Biochemist: The target is baculoviral IAP repeat-containing protein 5 from Hymenolepididae: MCKKTFATNIDMSMFLDDPSTLVPGRLATFANWPYTGSMDICIPKNLAEAGFIYRPDLSNDATQCFVCHKIFSDWDPRDNPMEKHREMSPDCAYIALAKDHGTYERAPRVAVIEAECARFHAKFMHRFLTDLEGPKRASYESQLKRLEEALAIFIKENDVTLPLAVVKRTRAAAAKKRTLR

The starting design is a 65-residue minibinder: DMLSLVKYSVSKNLNEKEVKKEFRKFVERFLKERGIKLSKEEKDFIVDEFFPPVLKLVEAYKQAQ

Predicted structure:
């Protein structure tokens, strides 16, 4: 029987006060998830343990990692969420932690803090992308320049981070360069 | 990256003001790497908005050593 005493008493509210930080909070997002059969592997428990929250606002099976923020959709009911996450997002800091420890609840505090630094970095980066889409802050000319710069950054970053259908459509419309991954 | 900033801040036992100075350098490097030009006021706003969680991460890392 696995002991539940590994670093399980970490107060995660210290970092970002986000219910997604721990498995129960992520699991709570999976109301109306389509695959809940006894033979299915891609189920809320496994998705939450793999770092996902449910994003039904995007599609009926869209999910998003709470650390790397990549969006995964078009799941097969037999997909293993942890293995798919590792395959499609090998540089995710949650995946690095989960490889040795499974979840934040089971990980040493130092490992959790390291993953939280990566989570903060991703939120910081996302803040810039959303600000550059906010035209009320700048003159018309400055807004156009910022939109052009943000689009270039967004296209580069989404070579590795968007659902495949969205990325393929965006690449076909916006750029000819090969993806980095 | 942010982890490097946190580790450096702890290894040098930086106080809050010194950590904020290091975070400002991090923001400036981040902007330069992405080719994003912001006014001084815009940079100050971003530093002030994001600094509280940076300080919390530094303090948590120090306690976990």
């Amino acid at each position: 029987m696995c002991k539940k005493t590994f670093a399980t008493n970490i107060d995660m509210s210290m970092f970002l006060d986000d219910p997604s930080t721990l498995v129960p909070g992520r699991l709570a997002t999976f109301a109306n998830w389509p695959y809940t059969g006894s033979m299915d592997i891609c189920i809320p428990k496994n998705l939450a343990e793999a770092g996902f929250i449910y994003r039904p606002d995007l599609s009926n099976d869209a999910t998003q990692c709470f650390v790397c923020h990549k969006i995964f959709s078009d799941w097969d009911p037999r997909d293993n969420p942890m293995e798919k996450h590792r395959e499609m997002s090998p540089d995710c800091a949650y995946i690095a932690l989960a490889k040795d420890h499974g979840t934040y609840e089971r990980a040493p505090r130092v490992a959790v803090i390291e993953a939280e630094c990566a989570r903060f970095h991703a939120k910081f980066m996302h803040r810039f992308l959303t600000d550059l889409e906010g035209p009320k802050r700048a003159s018309y000319e400055s807004q156009l320049k910022r939109l052009e710069e943000a689009l270039a950054i967004f296209i580069k970053e989404n070579d590795v981070t968007l659902p495949l259908a969205v990325v393929k459509r965006t690449r076909a419309a916006a750029a000819k360069k090969r993806t980095l991954r | 990256d942010m982890l490097s900033l946190v580790k450096y801040s702890v290894s040098k036992n930086l106080n809050e003001k010194e950590v904020k100075k290091e975070f400002r350098k991090f923001v400036e490097r981040f902007l330069k790497e992405r080719g994003i030009k912001l006014s001084k006021e815009e940079k100050d706003f971003i530093v002030d908005e994001f600094f509280p969680p940076v300080l919390k991460l530094v303090e948590a890392y120090k306690q976990a050593q």

Where do they meet?

Structural biologist: Mainly along a target helix bearing Ile113, Cys117, Phe120, Phe124 and Phe128. The binder's three helices cover this hydrophobic strip, and its Glu49 forms a salt bridge with target Arg127. All structures and outcomes here are computed, not measured.

Biochemist: What happens with phenylalanine 26 to methionine and lysine 37 to histidine in the binder?

Structural biologist: The pair is expected to help, and this variant becomes the parent. In helix 2, Met26 only grazes target His121 and Phe124, where the ring rested, while loop position 37 makes no lasting contact either way. The contacts don't explain the gain.

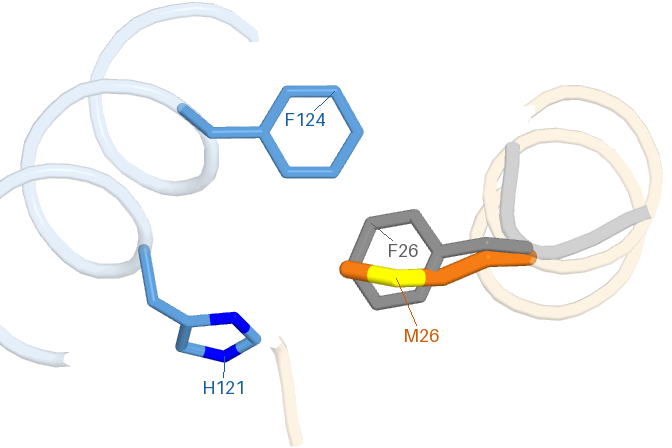
Phenylalanine 26 (gray) to methionine (orange), overlaid beside target His121 and Phe124 (blue). Dashes in these pictures mark polar contacts in a single prediction; the text follows the consensus of the predictions, so the two can differ.

Biochemist: And leucine 57 to methionine with tyrosine 61 to lysine?

Structural biologist: They are predicted to destabilize the complex greatly. In helix 3, Leu57 nestles among target Phe15, Glu116, Cys117 and Phe120, and Tyr61 covers target Ile113. The variant cannot be placed reliably, so disturbed hydrophobic packing is only an inference.

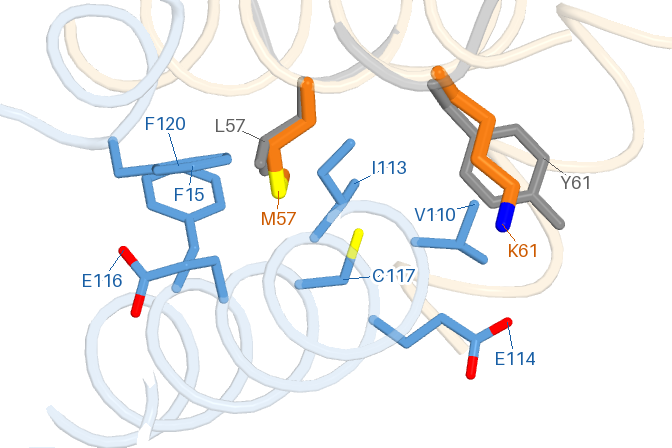
Leucine 57 to methionine and tyrosine 61 to lysine, overlaid on the parent's pose near target Ile113 and Phe120.

Biochemist: What about leucine 38 to alanine and alanine 64 to methionine?

Structural biologist: These are expected to hurt badly, leaving the binding mode uncertain. Loop residue Leu38 has no steady partner, while Ala64, ending helix 3, brushes target Arg109, Val110 and Ile113. Methionine may be too bulky there.

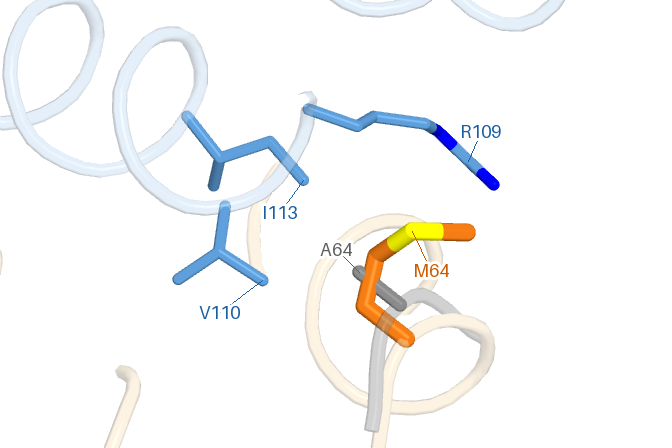
Alanine 64 to methionine, overlaid on the parent's pose near target Arg109, Val110 and Ile113.

Biochemist: Methionine 2 to leucine, with histidine 37 to lysine?

Structural biologist: That variant is predicted to destabilize the complex. In helix 1, Leu2 keeps target Phe120 and His121 but loses Cys117, perhaps through shorter reach. Position 37 stays free. The binder shifts, its Lys7 pairing with target Glu114 as its Val27 leaves target Phe124.

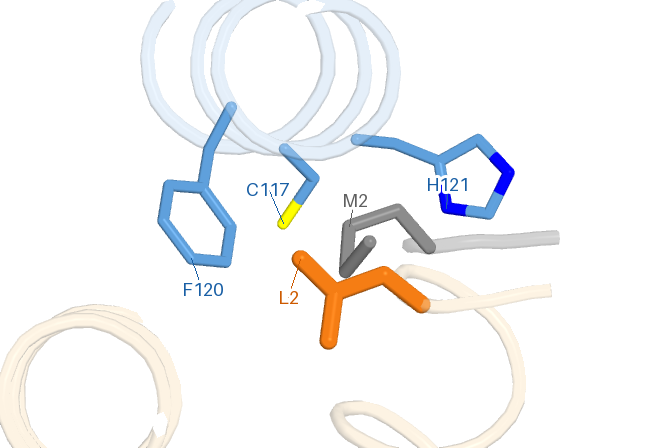
Methionine 2 to leucine beside target Cys117, Phe120 and His121.

Biochemist: How do glutamate 41 to proline and alanine 64 to methionine fare?

Structural biologist: Strong destabilization is predicted, with no dependable pose. Binder Glu41 only skims target Tyr140, but proline could distort helix 3, and Met64 could again crowd the target.

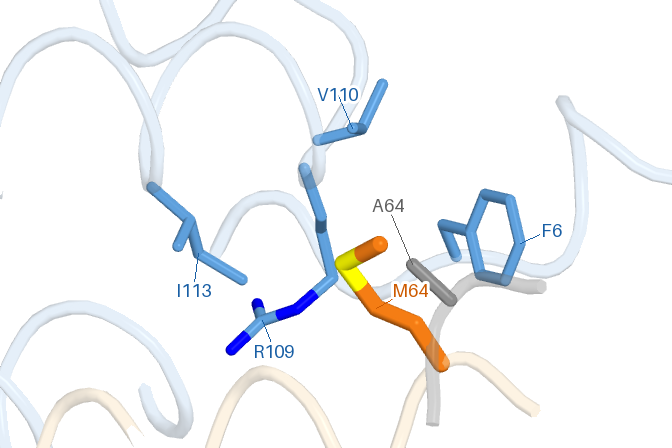
Alanine 64 to methionine with target Arg109, Val110 and Ile113.

Biochemist: Leucine 3 to isoleucine, glutamate 42 to arginine and glutamate 49 to glutamine?

Structural biologist: Together they are expected to hurt severely. The parent's Leu3 lies against target Glu114 and Cys117, and its Glu42 against target Tyr140. Glutamine lacks the charge that pairs Glu49 with target Arg127, a plausible cost, though the variant's placement is unresolved.

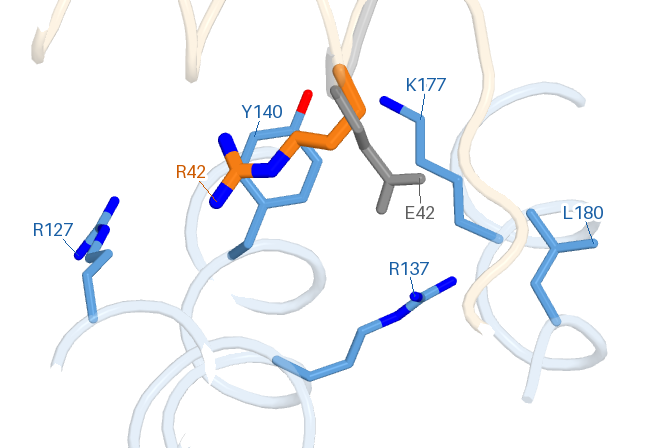
Glutamate 42 to arginine, overlaid on the parent's pose near target Arg137 and Tyr140.

Biochemist: What of aspartate 1 to asparagine and proline 53 to leucine?

Structural biologist: They are predicted to destabilize the complex sharply, and no clear arrangement emerges. Binder Asp1 hardly reaches target His121, whereas Pro53 sits on target Phe120. Proline may give helix 3 a shape that suits this surface.

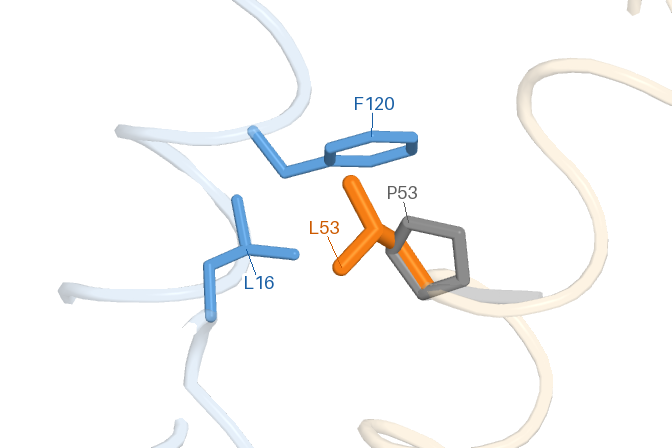
Proline 53 to leucine, overlaid on the parent's pose near target Leu16 and Phe120.

Biochemist: And methionine 2 to aspartate with glutamate 49 to histidine?

Structural biologist: This pair is expected to hurt greatly. There is no trustworthy pose, but aspartate would bring charge where Met2 covers target Cys117, Phe120 and His121, and histidine probably forfeits the salt bridge to target Arg127.

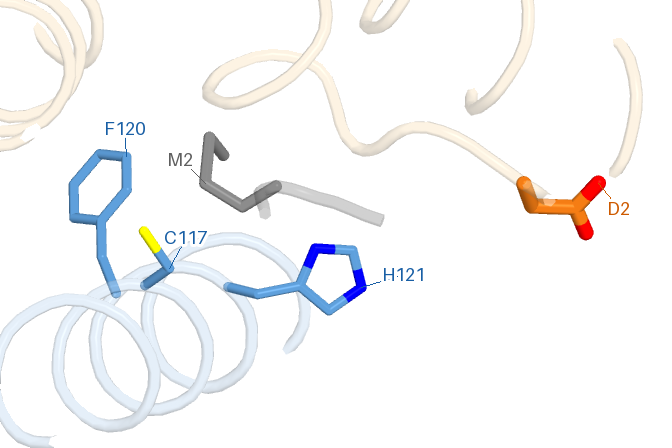
Methionine 2 to aspartate, overlaid on the parent's pose near target Cys117, Phe120 and His121.

Biochemist: Glutamate 42 to tyrosine, alanine 64 to methionine and glutamine 65 to arginine?

Structural biologist: A much less stable complex is predicted, with uncertain geometry. In the parent, Glu42 meets target Tyr140, while Ala64 and Gln65 graze target Val110. Each Met64 variant fares badly, consistent with crowding, although none isolates it.

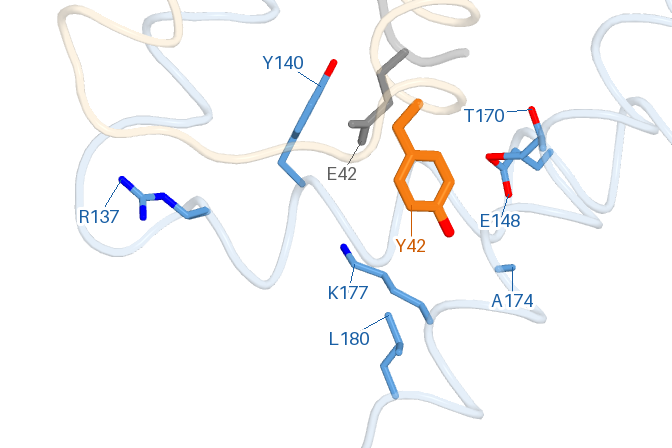
Glutamate 42 to tyrosine with target Arg137 and Tyr140.

Biochemist: What about leucine 38 to isoleucine and alanine 60 to lysine?

Structural biologist: They are predicted to stabilize the complex greatly, giving a new parent. In helix 3, Lys60 keeps alanine's contact with target Ile113 and adds Leu16, plausibly using its long hydrocarbon stem. Ile38 now brushes target Leu132. The binder also shifts, bringing its Phe23 onto target Phe120 and its Glu42 and Phe45 onto target Phe6. Neither substitution can take sole credit.

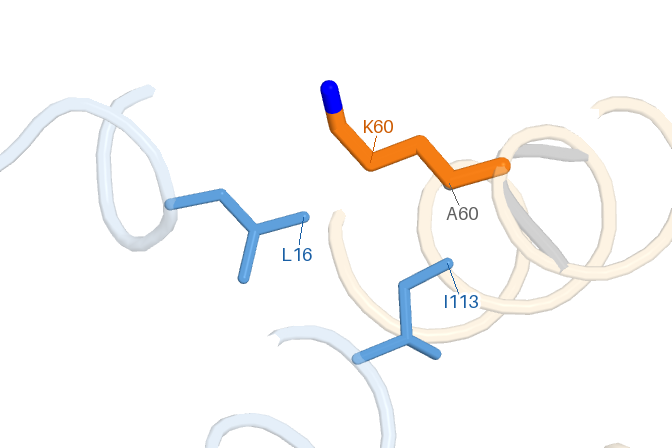
Alanine 60 to lysine, overlaid on the new pose beside target Leu16 and Ile113.

Biochemist: Glutamate 42 to glutamine with phenylalanine 45 to leucine?

Structural biologist: Predicted stability is essentially unchanged, so the parent stays. Both helix 3 positions release target Phe6, position 45 also leaves target Asn9, and binder Glu49 loses target Ile10. These peripheral contacts seem dispensable.

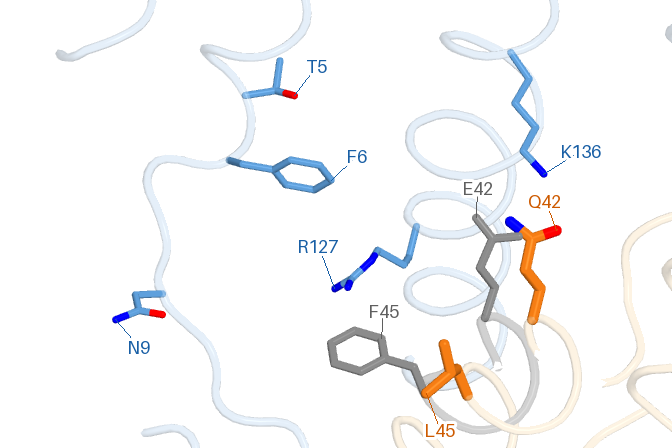
Glutamate 42 to glutamine and phenylalanine 45 to leucine near target Phe6 and Asn9.

Biochemist: How about arginine 29 to lysine, phenylalanine 30 to glutamate and phenylalanine 45 to leucine?

Structural biologist: This combination is expected to help, and all three carry forward. In helix 2, Phe30 covers target Phe124, Met125 and Phe128, whereas Glu30 retains only Met125. Position 29 has no steady partner, and Leu45 again releases target Phe6 and Asn9. Those losses leave the benefit unexplained.

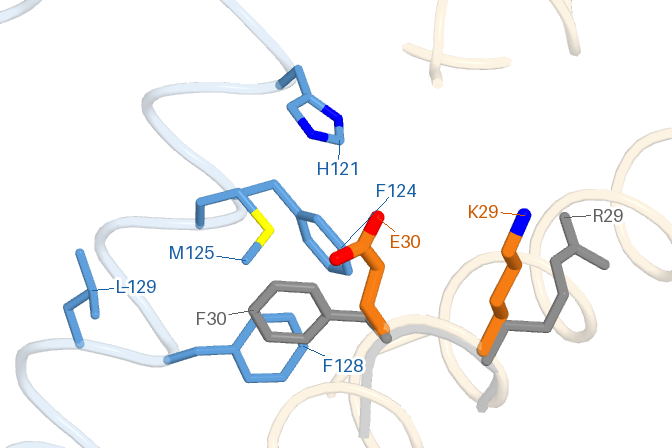
Phenylalanine 30 to glutamate and arginine 29 to lysine near target Phe124, Met125 and Phe128.

Biochemist: Leucine 31 to methionine and leucine 57 to tyrosine?

Structural biologist: They are predicted to destabilize the complex strongly. Position 31, in helix 2, keeps target Phe128, but Tyr57 trades target Leu16 for Phe120. The binder moves, and its Phe23 and Phe50 lose Phe120, suggesting that the larger ring displaces them.

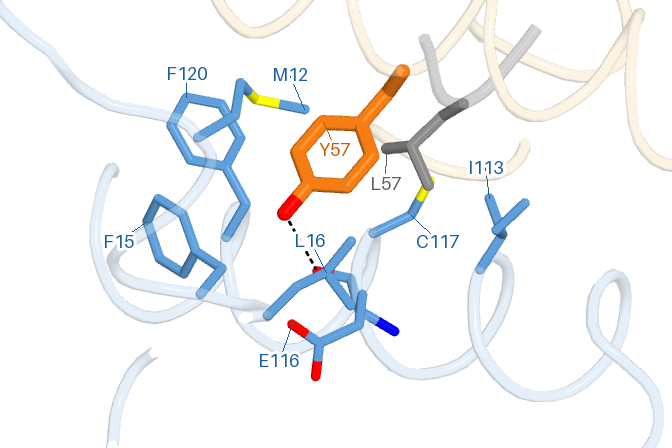
Leucine 57 to tyrosine among target Leu16, Glu116, Cys117 and Phe120.

Biochemist: And phenylalanine 50 to lysine, phenylalanine 51 to tyrosine and leucine 57 to tyrosine?

Structural biologist: These are expected to hurt badly. In helix 3, Phe50 contacts target Met12, Phe120, Phe124 and Arg127. In the shifted pose, Lys50 keeps Phe124 and pairs with target Asp131, but lies near the positive Arg127, which probably repels it. Tyr57 again loses target Leu16, and position 51 stays off the interface.

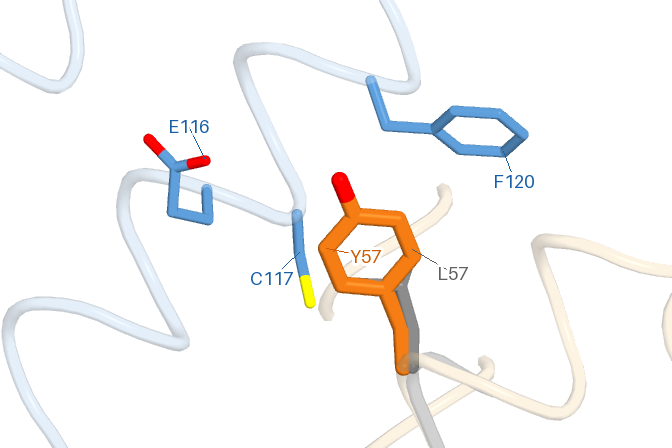
Leucine 57 to tyrosine, overlaid on the new pose beside target Glu116, Cys117 and Phe120.

Biochemist: Leucine 31 to phenylalanine with leucine 57 to methionine?

Structural biologist: The prediction is a large destabilization. Phe31 still meets target Phe128, while Met57 gives up target Leu16 and Glu116 for Phe120. Binder Lys56 and Lys60 also lose Leu16, which may outweigh a new hydrogen bond from binder Tyr61 to target Glu114.

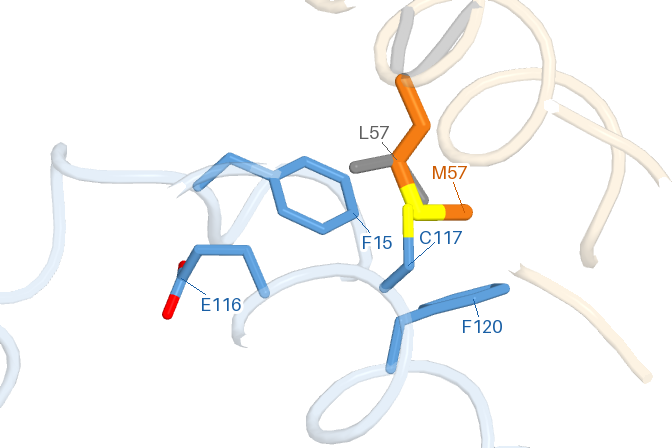
Leucine 57 to methionine, overlaid on the new pose beside target Cys117 and Phe120.

Biochemist: What about isoleucine 38 to lysine and leucine 57 to isoleucine?

Structural biologist: They are expected to hurt severely, and the variant has no reliable placement. The parent's Ile38 merely skims target Leu132, whereas its Leu57 fits against target Leu16, Glu116 and Cys117. Isoleucine branches nearer the backbone and may spoil that fit.

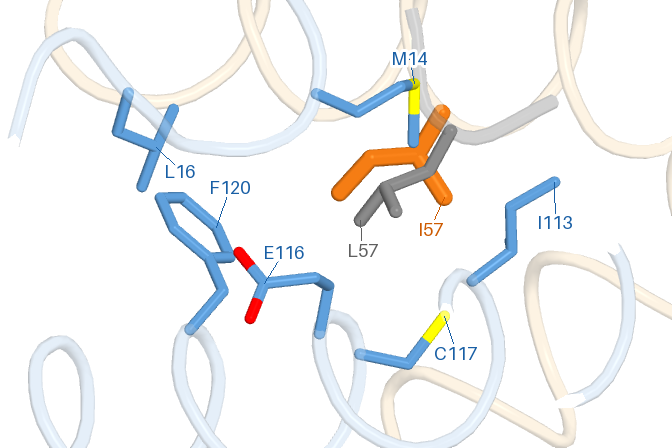
Leucine 57 to isoleucine with target Leu16, Glu116 and Cys117.

Biochemist: Which design comes out best?

Structural biologist: The one carrying Met26, Lys29, Glu30, His37, Ile38, Leu45 and Lys60, predicted to form a far more stable complex than the starting design: DMLSLVKYSVSKNLNEKEVKKEFRKMVEKELKERGIHISKEEKDLIVDEFFPPVLKLVEKYKQAQ

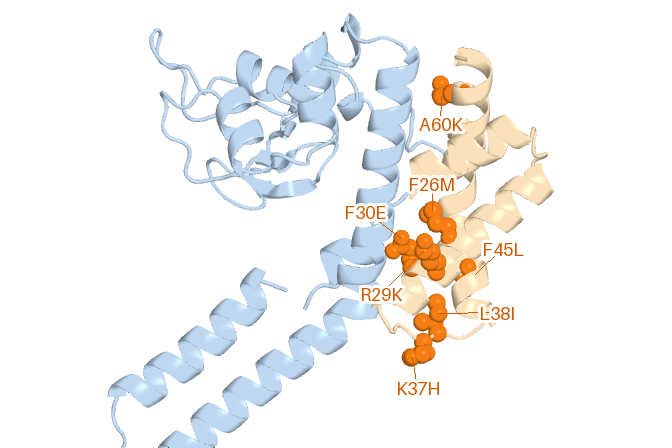
The final complex, with the target pale blue, the binder pale orange and substituted side chains as orange spheres.

Biochemist: So what does this target want from a binder?

Structural biologist: The predictions favor hydrophobic cover along its helix: binder Met2, Leu3 and Val6 around target Cys117; binder Phe23, Phe50, Pro53 and Val54 around target Phe120; and binder Met26, Val27 and Leu31 over target Phe124 and Phe128. They also favor an acidic residue at binder position 49 facing target Arg127, leucine at 57, and a long side chain such as lysine at 60 spanning target Leu16 and Ile113. Binder positions 30 and 45 need not be aromatic.

They disfavor variants that replace Leu57, Pro53 or Glu49, put charge at 2 or 50, or place methionine at 64. Because the substitutions come in groups, each single-position preference remains an inference.